The target was formyltetrahydrofolate synthetase from Eggerthella sp., possibly just one domain of it. The site consisted of two helical stretches and a loop adjoining one of them, with several basic side chains among its residues.

Target sequence: MEAKDAKLVLTAALRKMNANTGRKTTLDKAIDSLSSYPAREAIARRDPSAKYSEGLAVAIEMAYNGEAKNKTFARYILDELKGRLSE

Starting antibody Fv: VH: QVQLQESGGDLVKPGGSLRLSCAASGFTFDEYQMNWVRQAPGKGLEWLSSIGGKFGDTNYADSVKGRFTISRDNAKNSLYLQMNSLRAEDTAVYYCARTLVQEGHNGYIDYWGQGTLVTVSS VL: QSALTQPPSASGSPGQSVTISCTGTSSNIGDDNSVSWYQQHPGKAPKLMIYEVSKRPSGVPDRFSGSKSGNTASLTVSGLQAEDEADYFCSSGTGDGYTVFGGGTKLTVL

Structure prediction before any mutation:
């Protein structure tokens, strides 16, 4: 998935999470709460937008390995993806 | 019209337990964070706990952590507070409250119930 | 002890203006954190008067106004009326889903 499309999914998930939990966290902080890997990869590639595609990929990996239940933002990302696939 | 109606307040002895309920109507319940807030007689407001809408993520004030449990049943539009190991200082009116979040801002409580009285006394 | 500090009382005569302060820290009232204000008459539930520092819900008269500067928020009640006699509480979120309240101010209309 391209970084632009990943950013749209992550932004929609963030807005729902903030509304549901009374938070006002930012997209960067929410991605960091999943893993340090997306930020490290964006720096390594010298491509800030890589943080979005890698952030989404980390959330999907957490679904496969059963770790998504331990991360609030991952749960909202997977819910957003589920809603988009059901359309 | 948003309505929040608490119930279950009672007189209990120290060390006892009590479960409060809050019936919600007039809004899509699972889209909102919900809270319990208490007010001891003649005192100010004390936030106790919150629970997220869809996935039920919880937060607790240190004063009640480990003793009180917030929960919700989104199919019944209901919020609950299980109170265990009650103490005299838990005597208060308990309010059910809804959080509204505006984009770019912290959430704030926009609606309150009328409260239910809990008295903890020998 | 409250995370937000309010004076315990304030007073004014009918028609005057009164300002109630609410002082916290950069972690609650600071730059991007919003503030709300609640009015509570005896025996009643709190009522939202101001949200997001300075905004009024529908039905709240414009003689209620809010502002903040640094870590201090203020509620101003102008044109005081007898029904304004109540307790007033400030509140802030902390951005992580927690909520803090001030200790409350009893406003007396003389």

Numbering is sequential along each chain, and antibody residues are marked VH or VL. All structures and outcomes here were computed, with predicted complexes judged at their interface, and nothing was measured.

## Design 1: VH T99S

VH Thr99, in CDR-H3, only grazed target Gly22. With T99S, the antibody was predicted to bind worse than the starting baseline. No reliable pose emerged, and so marginal a contact does not explain the loss.

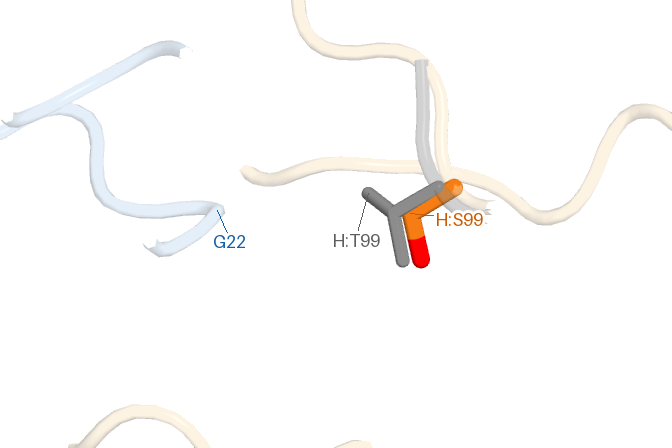
VH T99S near target Gly22, with the old side chain gray, the new one orange and target residues blue. Dashes in these pictures mark polar contacts in a single prediction; only those that persist from model to model count as bonds in the text.

## Design 2: VH D57N

VH Asp57, in CDR-H2, lay against target Thr72 and hydrogen-bonded to it. D57N seemed to hurt predicted binding, and the pose became uncertain. Asparagine is similar in shape but neutral, so the negative charge may have mattered on this basic surface.

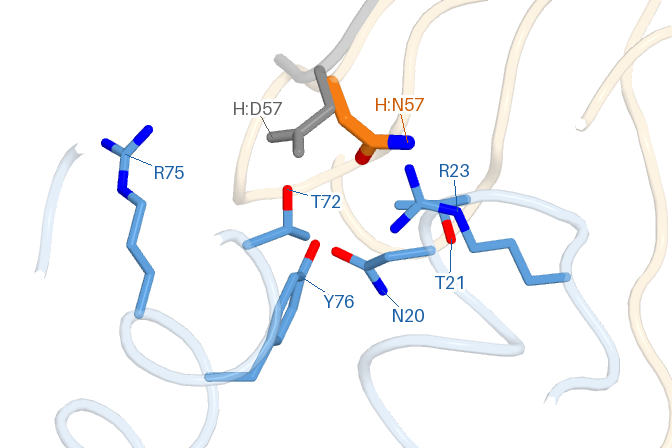
VH D57N with target Arg23, Thr72, Arg75 and Tyr76.

## Design 3: VH N106R

VH Asn106, in CDR-H3, rested against target Lys24. With N106R in place, the antibody underperformed the baseline in the prediction. It had no dependable pose, perhaps because arginine brought positive charge close to a lysine.

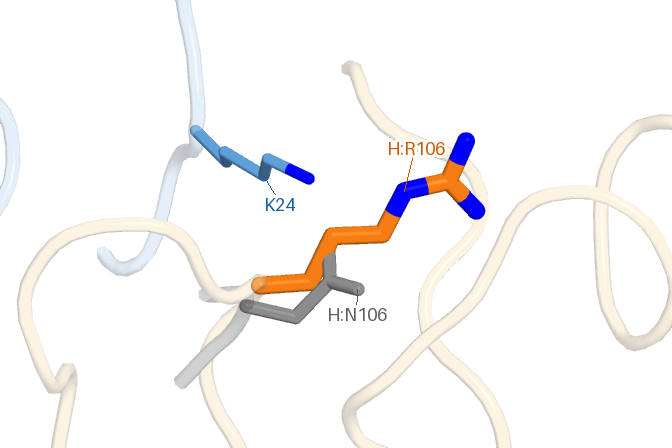
VH N106R beside target Lys24.

## Design 4: VH F55L

VH Phe55, in CDR-H2, packed against Arg75, Tyr76 and Asp79 on a target helix. In the F55L variant, predicted recognition was poorer, with no settled pose. Leucine is hydrophobic too, but probably could not replace the ring's broad, flat face.

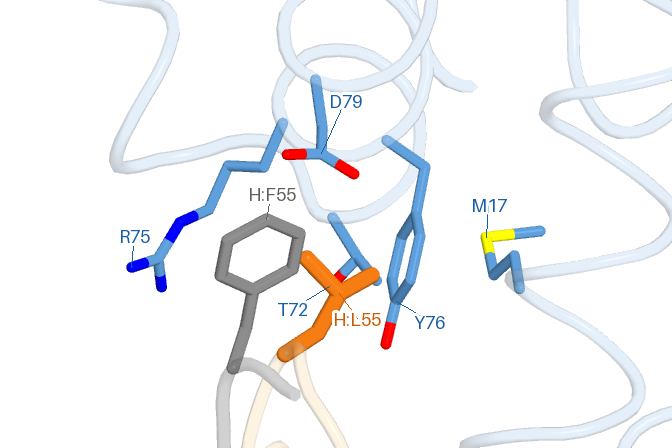
VH F55L facing target Arg75, Tyr76 and Asp79.

## Design 5: VH K54Q/F55W/D57S

VH Lys54 made a salt bridge with target Asp79 and a backbone hydrogen bond to Asn20, while VH Phe55 and Asp57 held the helical contacts just described. Making all three substitutions was expected to weaken binding. The complex could not be placed reliably. Two charges were removed and the ring enlarged at once, so no single cause stood out.

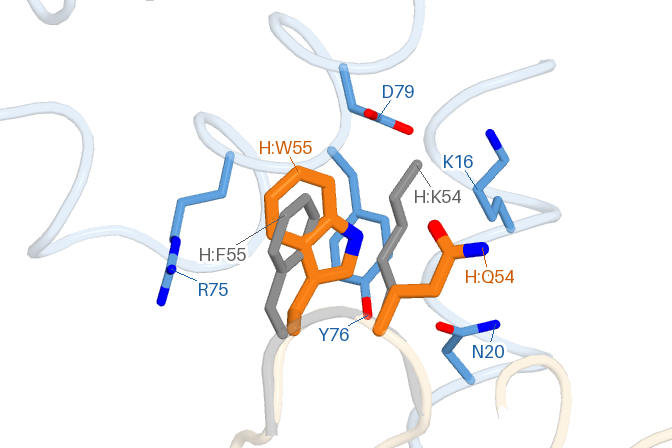
VH K54Q and F55W with target Asn20, Arg75, Tyr76 and Asp79.

## Design 6: VL G95W

VL Gly95, in CDR-L3, shared a backbone-to-backbone hydrogen bond with target Lys24. G95W appeared to harm modelled binding and left the pose unresolved. An indole may have been too bulky where two backbones approached so closely.

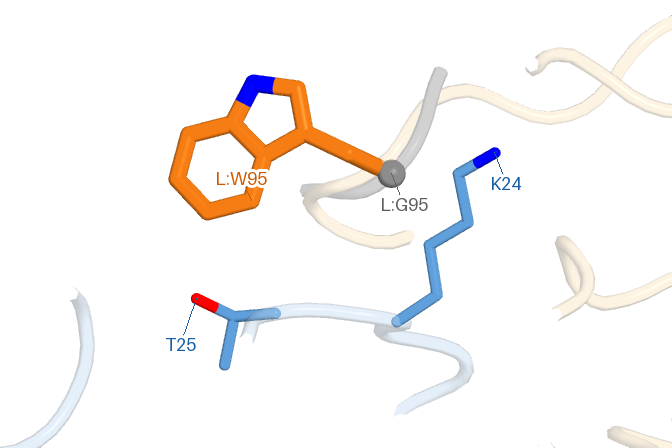
VL G95W near target Lys24 and Thr25.

## Design 7: VH D30S/F55Q and VL N33T

VH Asp30 brushed target Asn20, VH Phe55 covered the Tyr76 patch, and VL Asn33 hydrogen-bonded to target Lys24. With these substitutions, predicted binding fell below the baseline, and no convincing pose remained. Losing the ring was a plausible cause, though the other two changes could have contributed.

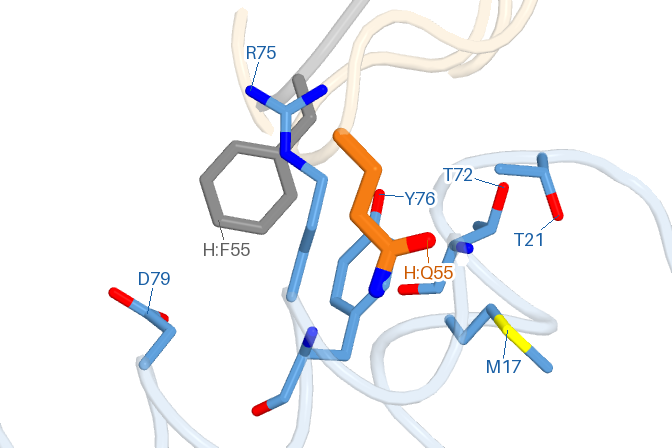
VH F55Q with target Arg75, Tyr76 and Asp79.

## Design 8: VH G53K/D57L and VL G97P

VH Gly53 hydrogen-bonded to target Asn20 through both backbones, VH Asp57 bonded to Thr72, and VL Gly97 skimmed target residues 21 to 23. In this variant, computed recognition was poorer and the pose unclear. Leucine could not keep the Thr72 bond and lysine added positive charge to a basic site, but neither effect was isolated.

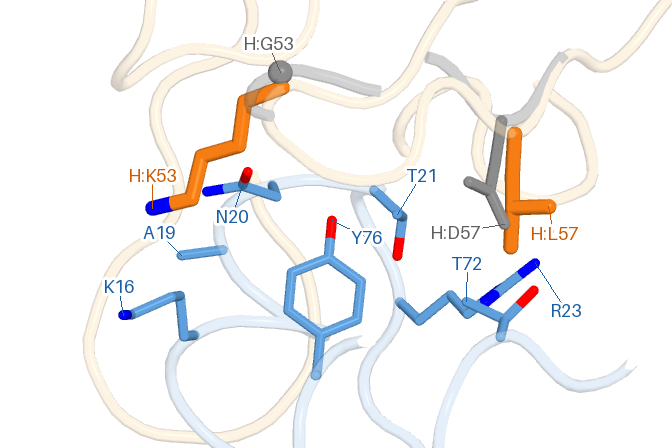
VH G53K and D57L with target Asn20, Thr21 and Thr72.

## Design 9: VH G52H

VH Gly52, in CDR-H2, made only glancing contact with target Asn20 and Thr21. Given G52H, the antibody was predicted to bind worse. No trustworthy pose was found, possibly because there was too little room for a ring.

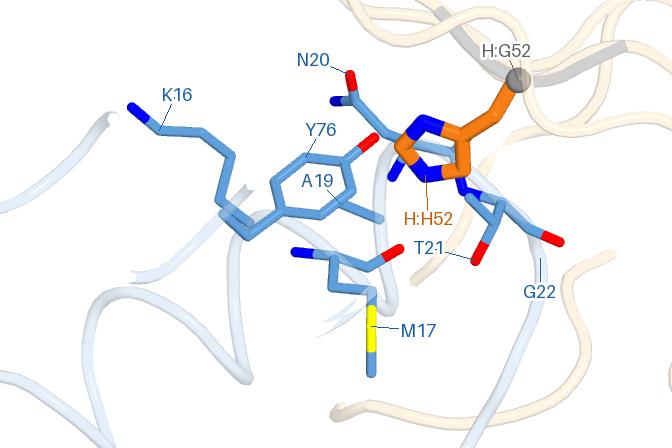
VH G52H near target Asn20 and Thr21.

## Design 10: VH G53P

VH Gly53 met target Asn20 through its backbone hydrogen bond. G53P seemed to help predicted binding and became the baseline.

Proline packed against Asn20 in place of that bond, and the surrounding contacts shifted. VH Asp57 gained a hydrogen bond to target Tyr76, the VH Thr58 backbone one to Arg23, and VH Asn59 one to the Thr21 backbone. VH Glu31 lost its bond to Asn20, and VH Gln33 let go of Thr21. Proline restricts the backbone, so it may have held CDR-H2 in a suitable shape.

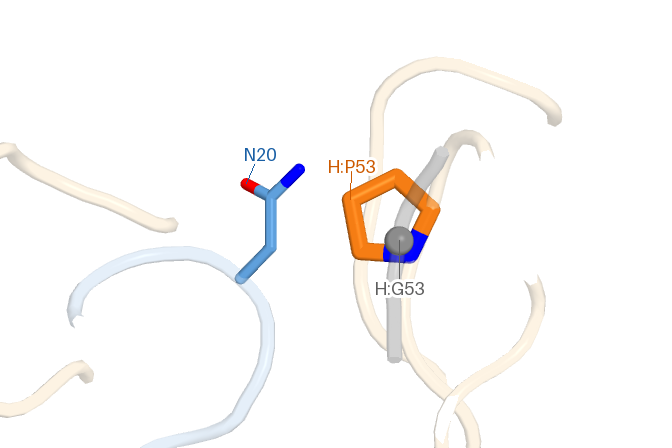
VH G53P against target Asn20.

## Design 11: VH E31Q/K54R and VL D96N

VH Glu31 now lacked a lasting contact, VH Lys54 still paired with target Asp79, and VL Asp96 lightly touched target Gly22 and Arg23. With these substitutions, the antibody fell far short of the baseline in the prediction, with no credible pose. Removing two acids may have weakened attraction to the site, or arginine may have fitted Asp79 poorly.

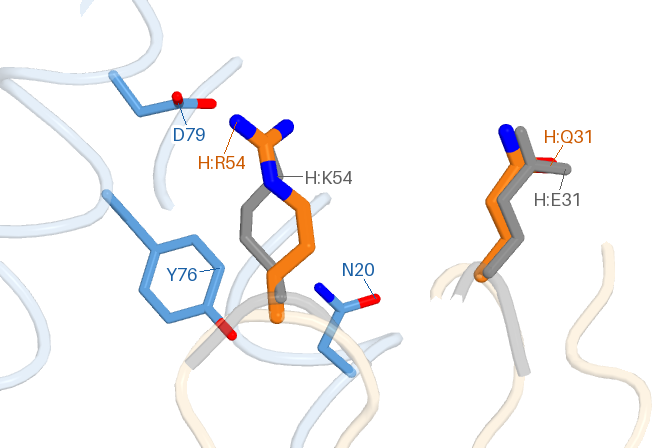
VH E31Q and K54R with target Asn20, Tyr76 and Asp79.

## Design 12: VH G52A/N106P and VL G95D

VH Gly52 grazed target Asn20, while VH Asn106 and VL Gly95 each hydrogen-bonded to target Lys24. In this variant, predicted recognition was better, and all three substitutions were carried forward.

VH Ala52 packed on Thr21, and VL Asp95 kept the backbone bond to Lys24 while adding a salt bridge. VH Pro106 had no steady contact, and VH Glu103 gained packing against target Lys16. Hydrogen bonds from VH Asp57 to Tyr76, VH Asn59 to Thr21 and VL Gly97 to Gly22 disappeared. A methyl plausibly fitted where histidine had not, and an acid suited Lys24, but the gain belonged to the combination.

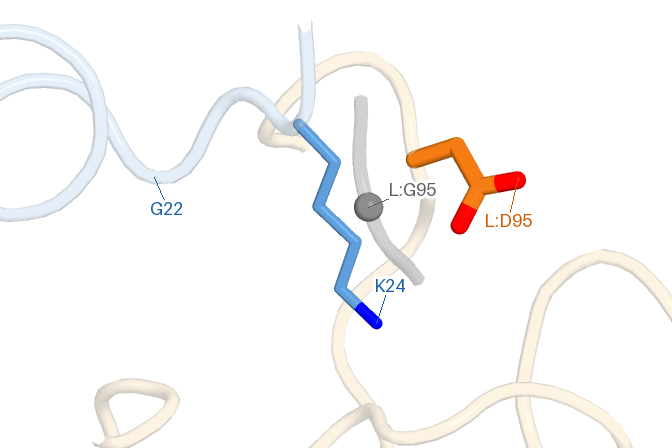
VL G95D with target Gly22 and Lys24.

## Design 13: VH V101Y

VH Val101, in CDR-H3, sat against target Ala19 and Asn20. With V101Y, binding was expected to be far worse. Tyrosine touched Ala19 and Gly22 instead, while VH Asn59 lost a hydrogen bond to target Arg23 and VH Glu103 lost its packing on Lys16. The larger side chain probably disturbed the fit of neighboring loops.

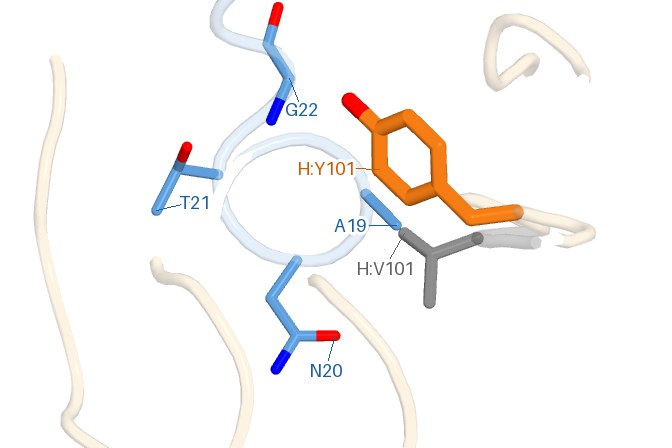
VH V101Y with target Ala19, Asn20 and Gly22.

## Design 14: VH P53A

VH Pro53 packed against target Asn20. P53A seemed to hurt modelled binding. Alanine still touched Asn20 and VH Asp57 gained a salt bridge to target Arg23, but VH Gln33 lost a hydrogen bond to the Asn20 backbone. Since proline beat both glycine and alanine, its rigidity likely mattered more than contact alone.

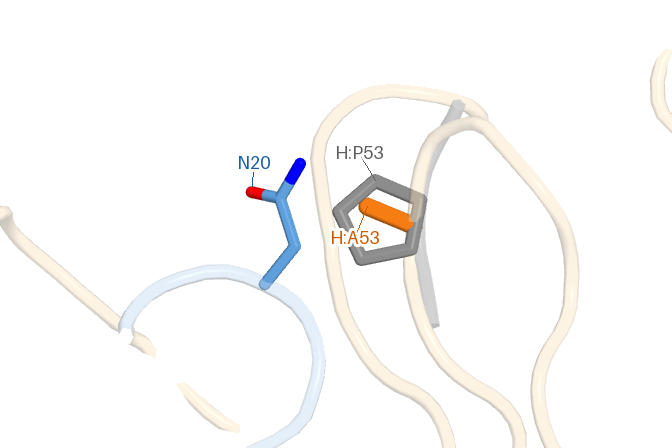
VH P53A beside target Asn20.

## Design 15: VH F55W/D57Y and VL G97M

VH Phe55 covered its helical patch, VH Asp57 contacted target Thr21 and Thr72, and VL Gly97 skimmed the target loop. With these in place, predicted binding dropped far below the baseline and no firm pose emerged. Three larger side chains may have crowded the interface, and the acid at 57 was gone too.

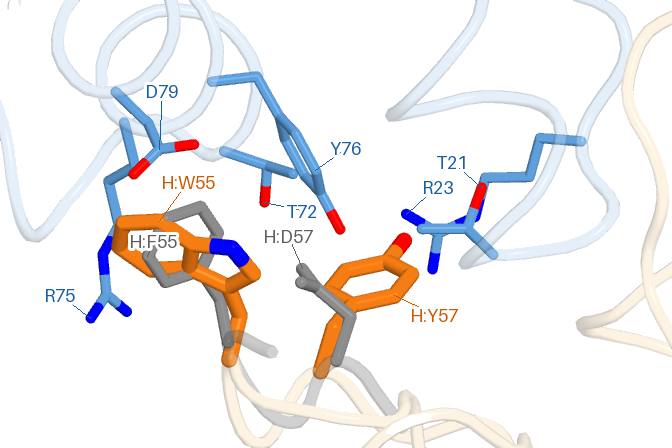
VH F55W and D57Y with target Thr21, Thr72, Arg75, Tyr76 and Asp79.

## Design 16: VH F55I

VH Phe55 still lay across target Arg75, Tyr76 and Asp79. In the F55I variant, computed recognition was much poorer, without a reliable pose. As with leucine, hydrophobicity alone was apparently insufficient.

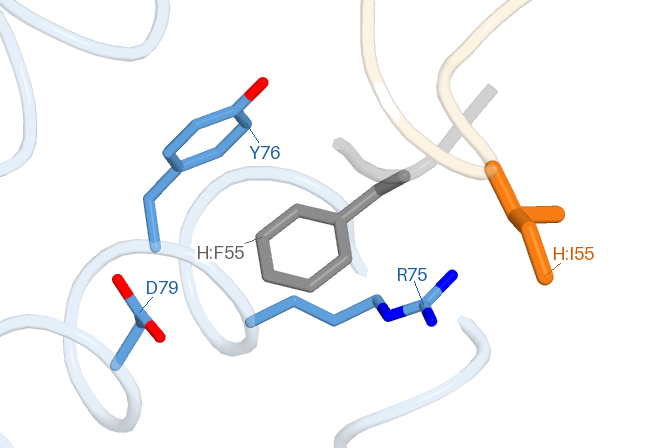
VH F55I facing target Arg75, Tyr76 and Asp79.

## Design 17: VH F55V

This substitution replaced the same helix-packing ring. With F55V, the antibody was predicted to bind far worse, and the pose was again uncertain. Valine is shorter still and presumably covered too little of the patch.

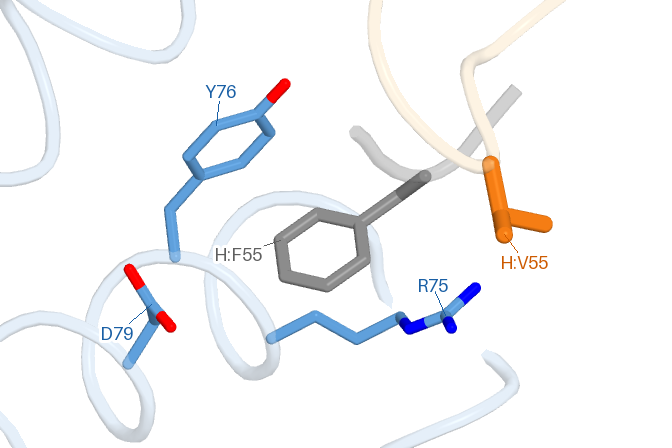
VH F55V near target Arg75, Tyr76 and Asp79.

## Design 18: VH Q33G

VH Gln33, in CDR-H1, hydrogen-bonded to the backbone of target Asn20. Q33G appeared to help predicted binding and was kept. Glycine made no persistent contact, so the contacts do not explain the gain, though relief of crowding is one possibility.

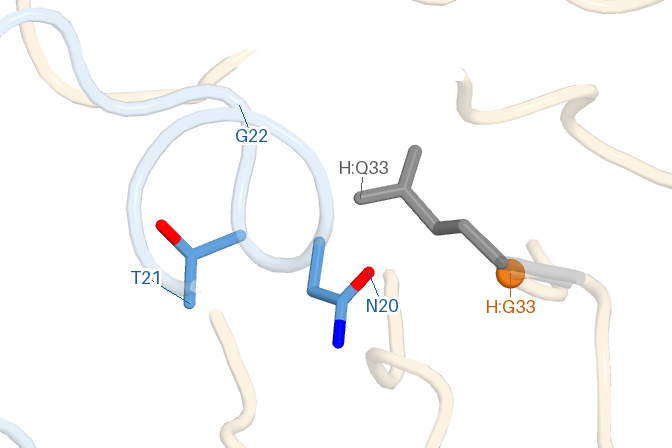
VH Q33G near target Asn20, Thr21 and Gly22.

## What the predictions favored

The best design carried VH Q33G/G52A/G53P/N106P and VL G95D. It was predicted to bind far better than the starting antibody, with moderate confidence in its interface.

Final sequence: VH: QVQLQESGGDLVKPGGSLRLSCAASGFTFDEYGMNWVRQAPGKGLEWLSSIAPKFGDTNYADSVKGRFTISRDNAKNSLYLQMNSLRAEDTAVYYCARTLVQEGHPGYIDYWGQGTLVTVSS VL: QSALTQPPSASGSPGQSVTISCTGTSSNIGDDNSVSWYQQHPGKAPKLMIYEVSKRPSGVPDRFSGSKSGNTASLTVSGLQAEDEADYFCSSGTDDGYTVFGGGTKLTVL

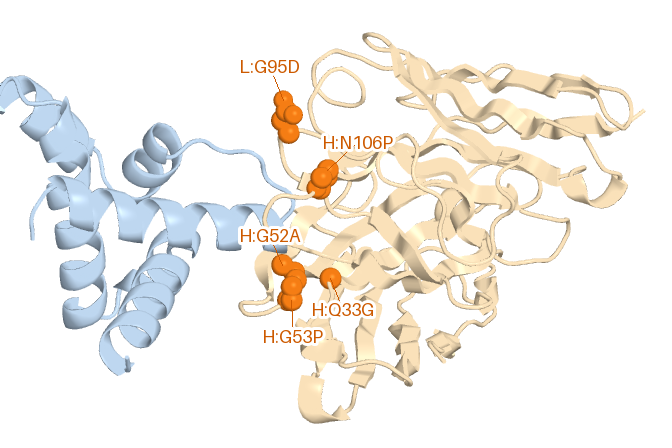
The final complex, with the target pale blue, the antibody pale orange and side chains that differ from the start shown as orange spheres.

CDR-H2 carried much of the modelled interface. The predictions favored phenylalanine at VH 55 against target Arg75, Tyr76 and Asp79, flanked by VH Lys54 paired with Asp79 and VH Asp57 bonded to Thr72. Aliphatic replacements for the ring fared worse, as did neutralizing Asp57. Tryptophan at 55 and changes at 54 were tried only in combinations, all of which lost.

Around target Ala19, Asn20 and Thr21, the predictions favored compact residues: VH Ala52, a rigid Pro53 and Val101, with glycine at VH 33. VH Glu103 packed on target Lys16. Target Lys24 was met by acidic VL residues, with Asp95 holding the backbone hydrogen bond and Asp31 supplying the salt bridge in the final model. The changes to avoid were bulky rings at VH 52, VH 101 or VL 95, and arginine at VH 106 beside Lys24.